# Reading an interface: a minibinder on a RimI-like acetylase from Treponema

## The surface to be covered

The target is a ribosomal protein S18 acetylase RimI-like enzyme from Treponema, and the sequence shown may be only one of its domains. The patch the binder covers is mixed in character. One target helix offers E42, E43, A46, R47, H49, G50, F51 and E53, followed by a loop with N54 and D55. Beside it lie strand residues Y56, R74, Y81 and R83. Loops add N37, T38 and M39 on one side, and E116, V117, L118, Y139 and R141 on the other. Acidic and basic residues alternate across the patch, with small greasy spots between them.

The target sequence: MKQFIVDNMLIKKCSLSDVEELAQLNKLLIKDEKSDNTMNIEELKARMHGFLENDYAAYFFMEENKIIGYALVRHTSNPMYLRQFYIDRNFRRQGKGRAALKVLLKELKTDKIDIEVLSWNEAAIKFWESCGFIERSRYMRLEK

The binder is a 91-residue helical minibinder. Its helices 3 and 4 face the target, helped by the loop before helix 3 and by the C-terminal tail.

The starting binder sequence: MTEDELIEEIAEEMKRIDRKPGRKEWRKLSPKQQAKVIRLLFREARKIARKEGFPAHNPRFEDRVWDRYIQFVPKEERAAYARAYGQFPSR

Folding the sequences together gives this model.
Amino acid sequence: MKQFIVDNMLIKKCSLSDVEELAQLNKLLIKDEKSDNTMNIEELKARMHGFLENDYAAYFFMEENKIIGYALVRHTSNPMYLRQFYIDRNFRRQGKGRAALKVLLKELKTDKIDIEVLSWNEAAIKFWESCGFIERSRYMRLEK
Amino acid sequence: MTEDELIEEIAEEMKRIDRKPGRKEWRKLSPKQQAKVIRLLFREARKIARKEGFPAHNPRFEDRVWDRYIQFVPKEERAAYARAYGQFPSR
């Protein structure tokens, strides 16, 4: 009998009642990206509220009733824009990021989505490339 | 001029516009009015960026400008400003 490996990741579209949890995850994302963003948790909650009041939708990625990550998507543009994407560190090297993207694209009913990645974030660049993303432009600056 | 120097210049100009004497207190503005203030501030930021030859509509640049500008906002007001910014990102 062969074991069957089942991808049991679920996706939940967030509402304004989810802003607190989204902000906590956003703070973890900021830490992971080594961003200079200095917003505290109250400011991150407020900004997330503003996102959801306009063109953005947020989604939790869930396994076994646990939130393992989230996405923040501008759904009113074409292509849509994936502004924030976070998977809990404990789940990353298990293919969970690729699975999350797959369920997200299915939920959004799109084959096309844009991202931006900082040039020094080699791990993220490799991840997006492995998912089939292709670089469309490069921003470069001469600094003497 | 470096990008950091430009961001500082932009943030200073945004501060000057936002803290103009006689301006109605932020908390007394409706959410719609607050969003309009943020839109005005970033319109001026883009003007300065274009004048200096920088990419005016780059979302990463705008986030860096925001991160610098918010430092001038009193801590107790920052949440309200952040909410308005969430309603306005260029992307």
């Amino acid at each position: 009998m062969k074991q069957f490996i089942v991808d049991n990741m679920l996706i939940k579209k967030c509402s304004l009642s989810d802003v607190e949890e989204l902000a906590q995850l956003n703070k973890l994302l900021i830490k992971d990206e080594k961003s200079d963003n200095t917003m505290n948790i109250e400011e991150l909650k407020a900004r997330m509220h503003g996102f959801l009041e306009n063109d953005y939708a947020a989604y939790f990625f869930m396994e076994e009733n646990k939130i393992i990550g989230y996405a923040l998507v501008r759904h009113t543009s074409n292509p849509m824009y994936l502004r924030q994407f976070y998977i809990d560190r404990n789940f990353r090297r298990q293919g969970k990021g690729r699975a999350a993207l797959k369920v997200l694209l299915k939920e959004l009913k799109t084959d096309k989505i844009d991202i931006e990645v900082l040039s020094w974030n080699e791990a993220a660049i490799k991840f997006w490339e492995s998912c089939g993303f292709i670089e469309r432009s490069r921003y470069m600056r001469l600094e003497k | 001029m470096t990008e950091d120097e430009l961001i500082e210049e932009i943030a200073e100009e945004m501060k000057r516009i936002d803290r103009k004497p006689g301006r109605k207190e932020w908390r007394k503005l409706s959410p719609k009015q607050q969003a309009k203030v943020i839109r005005l501030l970033f319109r001026e930021a883009r003007k300065i960026a274009r004048k200096e030859g920088f990419p005016a509509h780059n979302p990463r640049f705008e986030d860096r400008v925001w991160d610098r500008y918010i430092q001038f906002v009193p801590k107790e007001e920052r949440a309200a400003y952040a909410r308005a910014y969430g309603q306005f990102p260029s992307r």

Both the structures and the outcomes here come from a computational model; nothing has been measured in an assay. Each candidate carries two mutations on the template, which is the best design so far. A candidate that ranks above the template replaces it; otherwise the template stays.

## Charged side chains on helices 3 and 4

The first candidate combines R83S and R91W. Compared with the template, the pair is predicted to reduce affinity for the target. In the template, the binder's R83, on helix 4, rests against the target's A46 and H49 and forms a salt bridge with E53. R91, at the tail, bridges D114, lies against Y81 and bonds to Y56 through its backbone. The model cannot place the new binder with confidence, so no replacement contacts can be read. Serine is short and uncharged, which probably leaves E53 without its partner, but R91W may share the blame. The template stays.

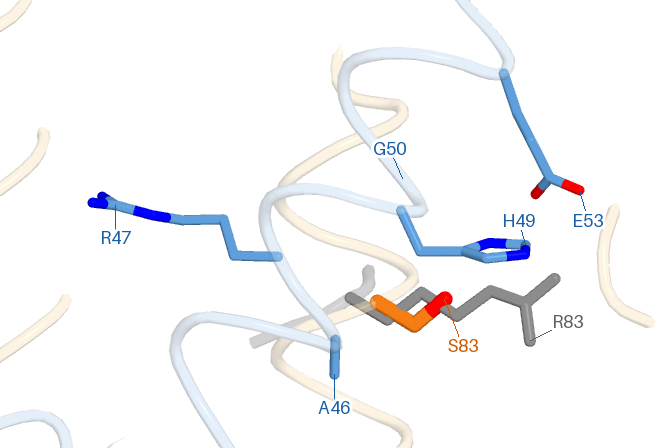
R83S in close-up, with the old side chain in gray, the new one in orange and the target's A46, R47, H49, G50 and E53 in blue. The close-ups each come from a single predicted structure, whose polar contacts are dashed; the text counts only contacts that most of the models share.

The second candidate carries R60L and D63G, both on helix 3. Under this double variant, interaction with the target is predicted to be disfavoured. R60 lies along the target's E116 and L118, and its side chain bonds to the backbone of E116. D63 forms a salt bridge with the target's R83. Again the model gives no trustworthy placement. Glycine has no side chain to answer a positive charge, a likely cost, though the pair cannot be separated here. The template is unchanged.

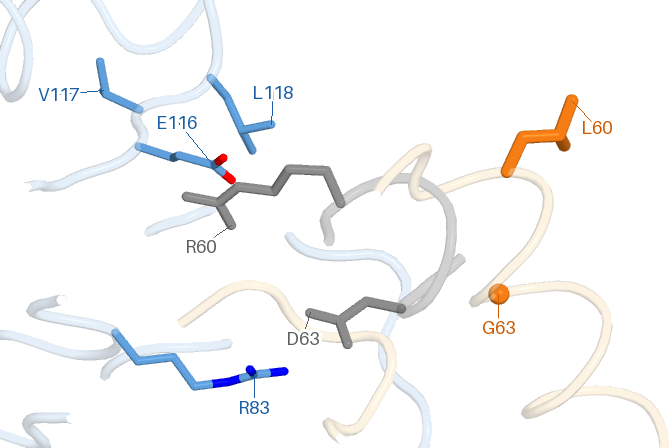
R60L and D63G laid onto the earlier design's pose, near the target's R83, E116, V117 and L118.

## The binder's first helix, the F54 loop and the tail

The next candidate joins E3V, on helix 1, to R78Y, on helix 4. The binder with both mutations is predicted to underperform the template. E3 only grazes the target's R141, while R78 lies against the target's E43. The variant's pose is too uncertain to show what V3 and Y78 do. Both mutations remove a charge that sits near its opposite on the target, which may explain the loss. The template stays.

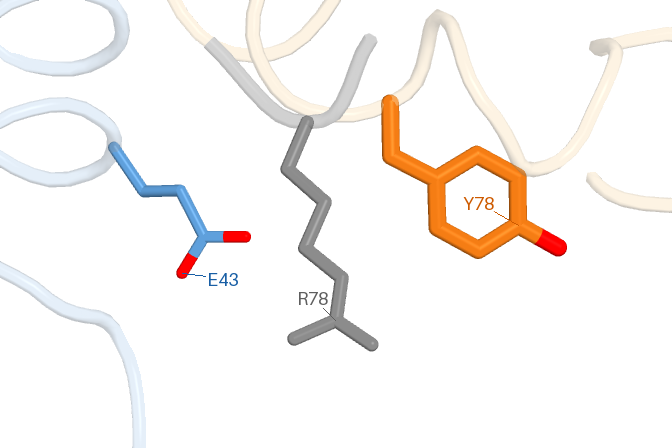
R78Y in close-up beside the target's E43.

Now come F54W, in the loop before helix 3, and R91G, at the tail. Compared with the template, this pair is predicted to preserve affinity for the target. F54 sits against the target's R141, and W54 spreads over both Y139 and R141. At the other end, G91 gives up the contacts with Y56, Y81 and D114 and merely skims R74. The larger aromatic may compensate for the lost arginine, or those arginine contacts may matter little; the pair cannot say which. With no gain, the template is kept.

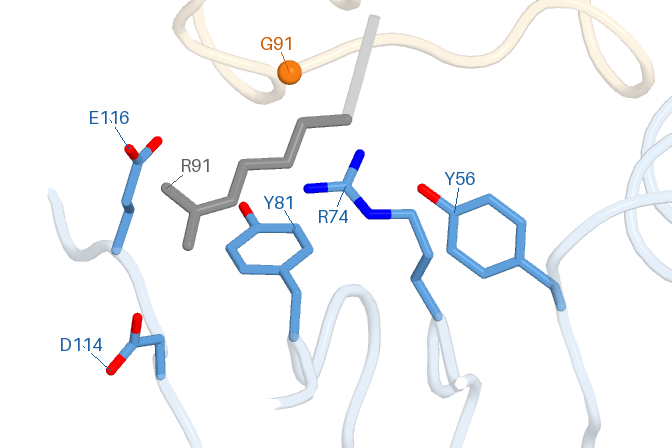
R91G in close-up, with the target's Y56, R74, Y81, D114 and E116.

## Helix 3 near N37, and the end of helix 4

This candidate has D67K on helix 3 and K75R on helix 4. Under the D67K and K75R variant, interaction with the target is predicted to be disfavoured. D67 rests against the target's N37, whereas K75 has no lasting contact with the target. No reliable pose emerges for the variant. K75R keeps its positive charge, so D67K, which reverses charge and adds length, is the likelier source of trouble. That remains an inference, and the template stands.

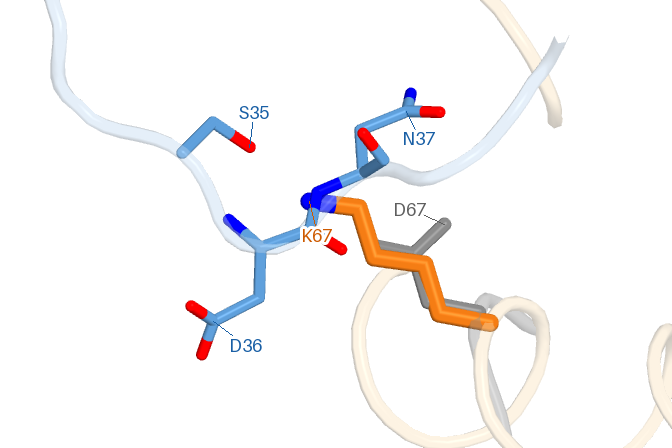
D67K laid onto the earlier design's pose, near the target's S35, D36 and N37.

G86N and Q87V are neighbours at the end of helix 4. The binder with G86N and Q87V is expected to underperform the template. G86 passes lightly over the target's R47, G50 and F51. Q87 lies against G50, bonds to E53, and uses its backbone to bond to N54. The model does not settle on a pose for the variant. Both new side chains are bulkier or branched where the target comes close, so crowding is a possible reason. The template does not change.

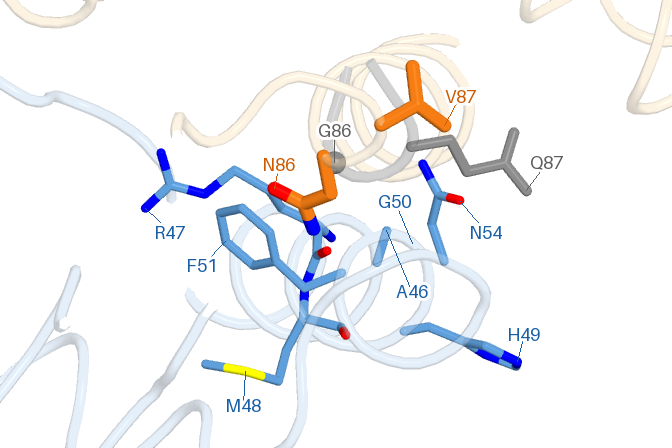
G86N and Q87V laid onto the earlier design's pose, with the target's A46, R47, M48, H49, G50, F51 and N54.

The following candidate pairs E44A, on helix 2, with Q87A. Compared with the template, it is predicted to enhance affinity for the target. Residue 44 touches nothing on the target before or after. A87 loses the bond to E53 but still sits against G50, keeps its backbone bond to N54, and gains a backbone-to-backbone bond with G50. Meanwhile R91 lets go of Y81 and D114. A small, nonpolar side chain may suit this close approach to G50, though E44A could contribute too. This candidate, with both mutations, becomes the template.

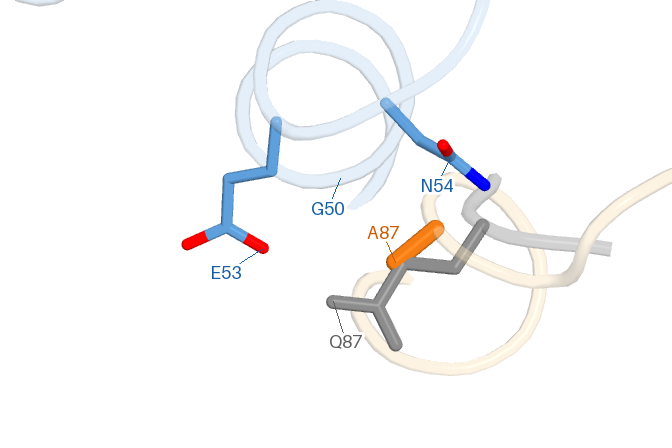
Q87A in close-up, with the target's G50, E53 and N54.

## Around T38, M39 and R141

On the new template, the next candidate adds Q71E, on helix 3, and G86A, on helix 4. Under this variant, interaction with the target is predicted to be strongly disfavoured. Q71 now makes only slight contact with the target's T38, and G86 still skirts R47, G50 and F51. The computed pose is not dependable enough to follow either change. Even a methyl group adds bulk at G86, and that may be too much here; the new charge at position 71 is the other suspect. The template is retained.

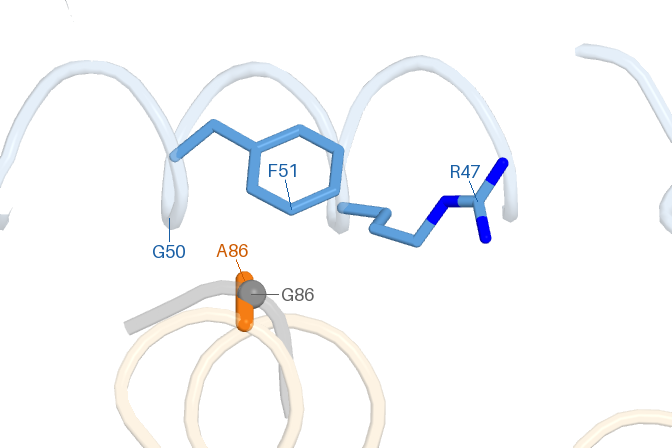
G86A in close-up, with the target's R47, G50 and F51.

E3R and F54Y form the next candidate. The binder with E3R and F54Y is predicted to underperform the template by a wide margin. In the current template, E3 rests against the target's R141 and forms a salt bridge with it, and F54 presses on the same arginine. The new arrangement is not resolved with confidence. R3 would set a positive charge near a positive one, a plausible reason for the drop, but F54Y also changes a contact residue. Neither mutation is carried forward.

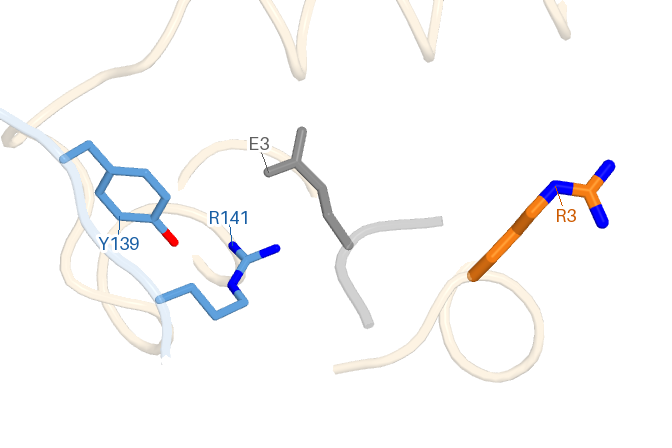
E3R laid onto the earlier design's pose, near the target's Y139 and R141.

Both changes in this candidate, W66F and Q71E, sit on helix 3. Compared with the template, the pair is predicted to enhance affinity for the target greatly. W66 has no lasting contact in the template, while F66 settles against the target's M39. E71 touches T38 as lightly as Q71 did, and S90 in the tail now leans on R74. A nonpolar aromatic ring suits methionine, so F66 offers a reasonable explanation. Still, W66F and Q71E arrive together and share the credit. Both enter the template.

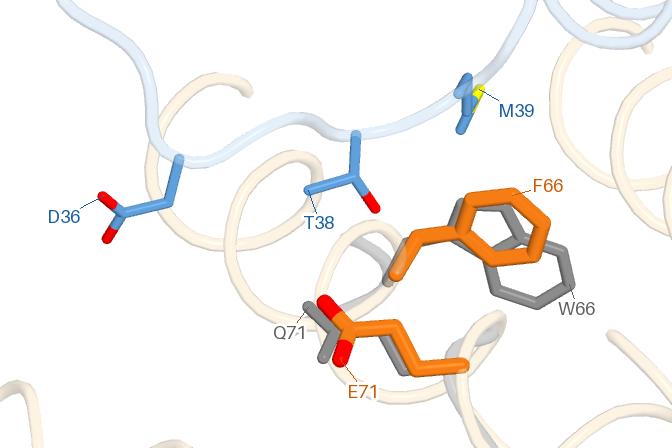
W66F and Q71E in close-up, with the target's D36, T38 and M39.

## The strand face and the loop before helix 3

D63R, on helix 3, is joined by R91D, at the tail. Under the D63R and R91D variant, interaction with the target is expected to be strongly disfavoured. D63 holds a salt bridge with the target's R83, while R91 now only skims R74. No firm pose is available for the variant. R63 would face the target's arginine with the same charge, the likeliest reason for so large a drop, although R91D is not excluded. The template is kept.

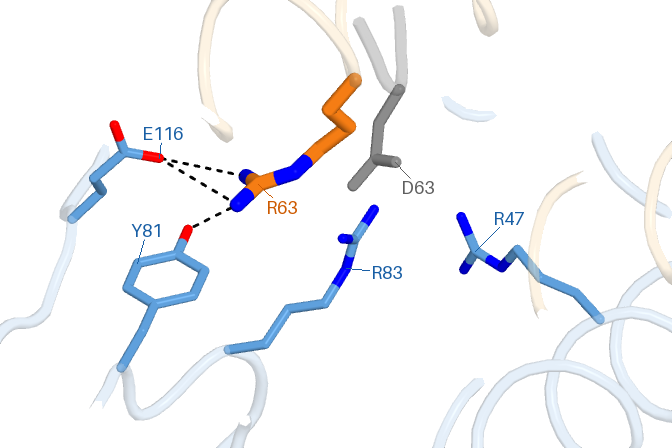
D63R in close-up, with the target's R47, Y81, R83 and E116.

A56G and N58T both fall in the loop that leads into helix 3. The binder with A56G and N58T is predicted to outbind the template. Residue 56 meets nothing on the target in either version. N58 bonds to the target's E116; T58 keeps that bond and also rests against the residue. Nearby, R60 gains a backbone bond to E116. S90 exchanges its contact with R74 for a backbone bond to it, and A87 loses its backbone pairing with G50. Threonine is polar yet carries a methyl group, which may suit E116, but A56G may also help. Both mutations join the template.

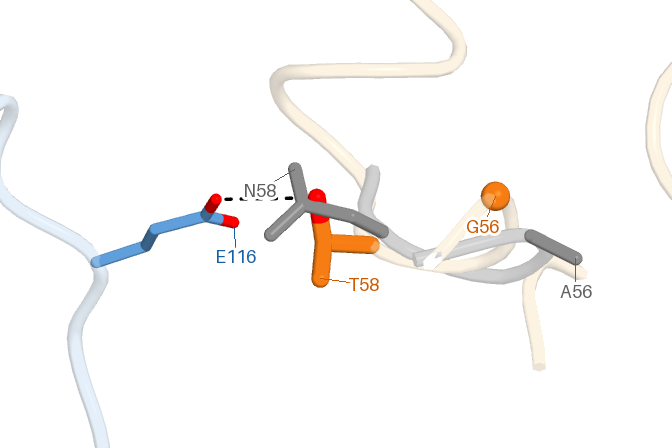
N58T and A56G in close-up beside the target's E116.

## Helix 4 and the tail

A79V and G86A both add bulk to helix 4. Compared with the template, they are predicted to reduce affinity for the target. Here the pose is readable, and it shows more contact rather than less: V79 reaches the target's E42 as well as E43, and A86 rests firmly on R47, G50 and F51. S90, however, loses its bonds to R74. The added size may disturb the fit, but the contacts do not prove it. More touching is not automatically better. The template stays.

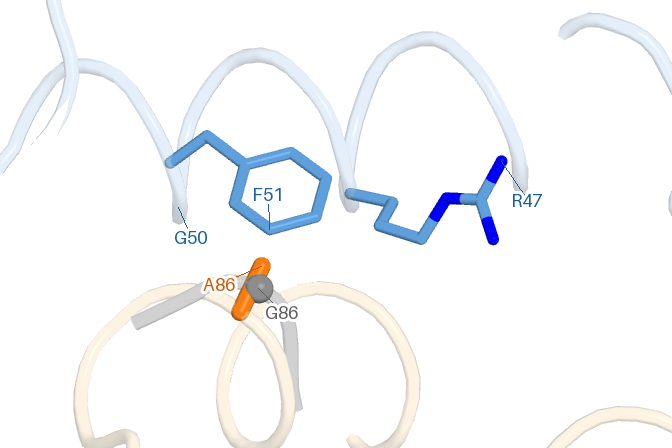
G86A in close-up on the updated template, with the target's R47, G50 and F51.

In the next candidate, R83K on helix 4 accompanies R91Q at the tail. Under the R83K and R91Q variant, interaction with the target is predicted to be essentially unaffected. K83 reproduces what R83 does, resting against A46 and H49 and bridging E53. Q91 has no lasting contact, and S90 loses its backbone bond to R74. Lysine keeps the positive charge, which probably explains why the change at position 83 is tolerated. As the ranking is about level, the template is not replaced.

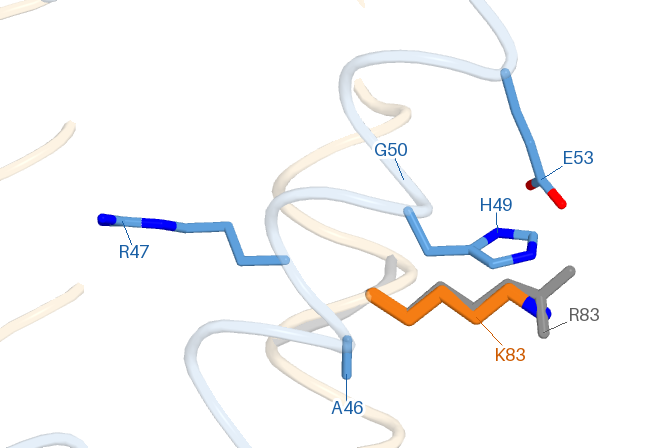
R83K in close-up, with the target's A46, R47, H49, G50 and E53.

## The end of helix 2 and the middle of helix 3

E52D, at the end of helix 2, is paired with F66M, on helix 3. The binder with E52D and F66M is predicted to fall far short of the template. E52 bonds to the target's R141 through its backbone, and F66 rests against M39. The variant has no well-determined pose. Methionine is nonpolar but not aromatic, so losing the ring at position 66 may matter. E52D keeps its charge, yet it cannot be cleared. The template remains.

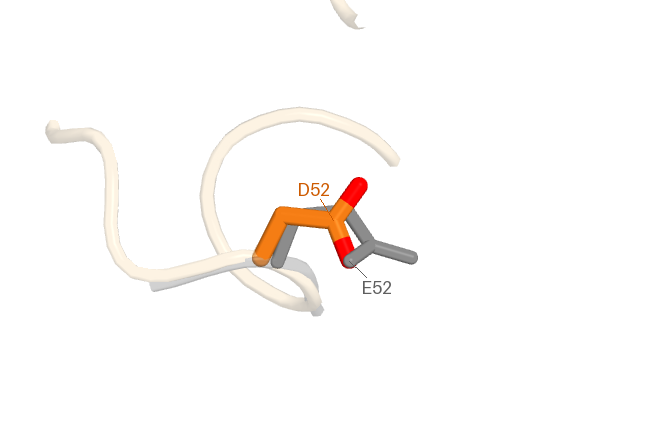
E52D laid onto the earlier design's pose; no target residue is close enough to be drawn.

R60H and R83V alter an arginine on each of helices 3 and 4. Compared with the template, this pair is predicted to reduce affinity for the target sharply. R60 bridges the target's E33, bonds to E116 through both backbone and side chain, and lies against E116 and L118. R83 bridges E53. The model offers no secure view of the replacements. Valine cannot supply the positive charge that arginine and lysine bring to E53, a likely part of the loss; the share due to R60H is unknown. The template holds.

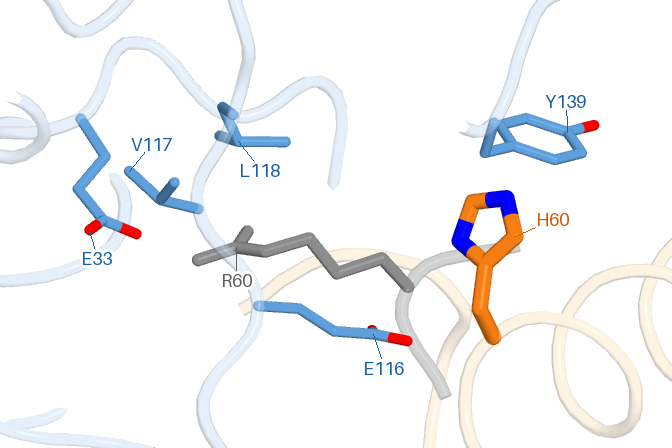
R60H in close-up, with the target's E33, E116, V117, L118 and Y139.

Next come R60L and E71Q, both on helix 3. Under the R60L and E71Q variant, interaction with the target is predicted to stay about the same. L60 gives up the salt bridge with E33 and the side-chain bond to E116. It keeps the backbone bond to E116 and rests against E116, V117 and L118. Q71 lightly touches D36 and T38, while S90 loses its backbone bond to R74. Leucine's nonpolar side chain suits V117 and L118, which may offset the lost charge. The template is kept.

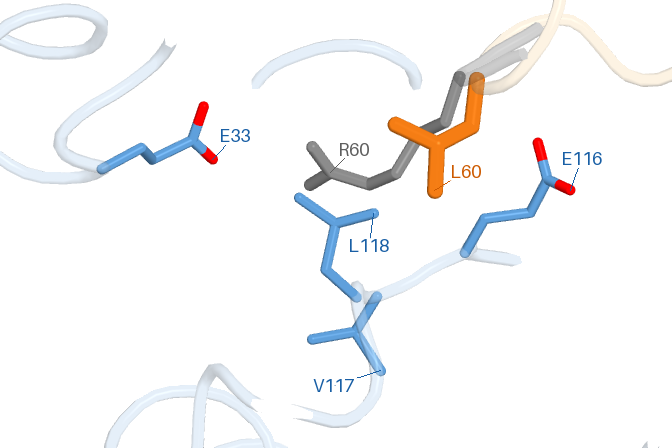
R60L in close-up, with the target's E33, E116, V117 and L118.

## The 52–54 turn and its surroundings

F54R, in the loop, is tried with A79P, on helix 4. The binder with F54R and A79P is predicted to underperform the template by a large margin. R54 has no lasting contact with the target, and the backbone bonds from E52 and G53 to Y139 and R141 disappear. P79 still rests against E43. New backbone bonds from A87 to G50 and from S90 to D55 do not rescue the ranking. A positive side chain is a poor match for R141, a probable reason, though A79P may also do harm. The template stands.

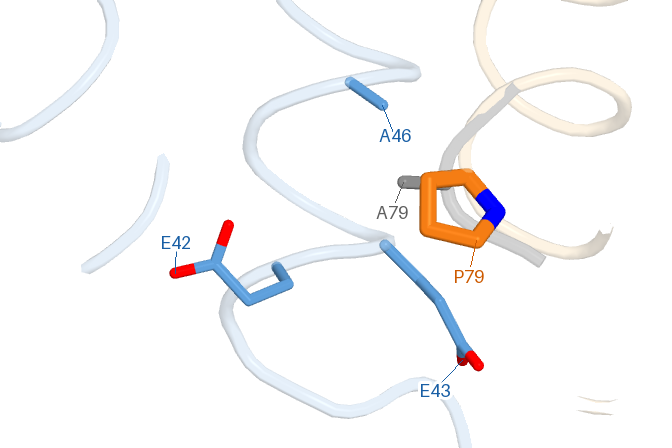
A79P in close-up, with the target's E42, E43 and A46.

G53D, in the same turn, is combined with R91K at the tail. Compared with the template, the pair is predicted to reduce affinity for the target severely. G53 uses its backbone to bond to Y139 and R141, and R91 only brushes R74. The variant's pose is not clear enough to interpret. An acidic residue near R141 might look favourable by charge, so bulk where glycine had none is the more likely problem. R91K keeps its charge but cannot be ruled out. The template is unchanged.

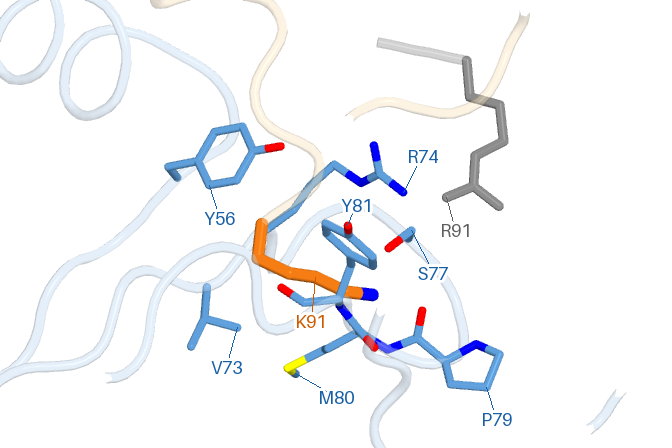
R91K laid onto the earlier design's pose, near the target's Y56, V73, R74, S77, P79, M80 and Y81.

## The design that results

The best design is the template formed with A56G and N58T. It differs from the start by E44A, A56G, N58T, W66F, Q71E and Q87A, and it is predicted to bind far better than the start.

The final binder sequence: MTEDELIEEIAEEMKRIDRKPGRKEWRKLSPKQQAKVIRLLFRAARKIARKEGFPGHTPRFEDRVFDRYIEFVPKEERAAYARAYGAFPSR

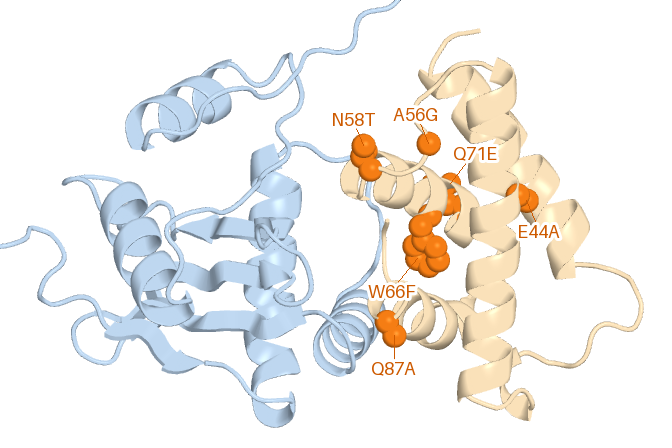
The whole final complex, with the target in pale blue, the binder in pale orange and the side chains that differ from the start as orange spheres.

## What this target wants from a binder

The predictions favor matching charge at two points above all. Position 83 on the binder wants a long, positive side chain for the target's E53: lysine stands in for arginine, while both candidates with an uncharged residue there lose. Position 63 wants an acid for the target's R83, since both candidates without one do worse.

Next to M39, the predictions favor phenylalanine at position 66. Near Y139 and R141, they favor a nonpolar aromatic at position 54, where tryptophan holds level, and glycine at position 53. Threonine at position 58 suits E116. Position 60 is more forgiving: leucine ranks level in one pairing, although it appears in a losing one beside D63G.

Close to G50, small is the safer choice. Alanine at position 87 belongs to an improved design, and every candidate that enlarges G86 loses. The tail residue R91 seems to matter less, since glycine and glutamine there both appear in candidates that rank level.

What the predictions advise against is a positive charge facing R141 or the target's R83, and extra bulk at G86. Most of these lessons rest on paired mutations, so they are best treated as strong hints to be tested one change at a time.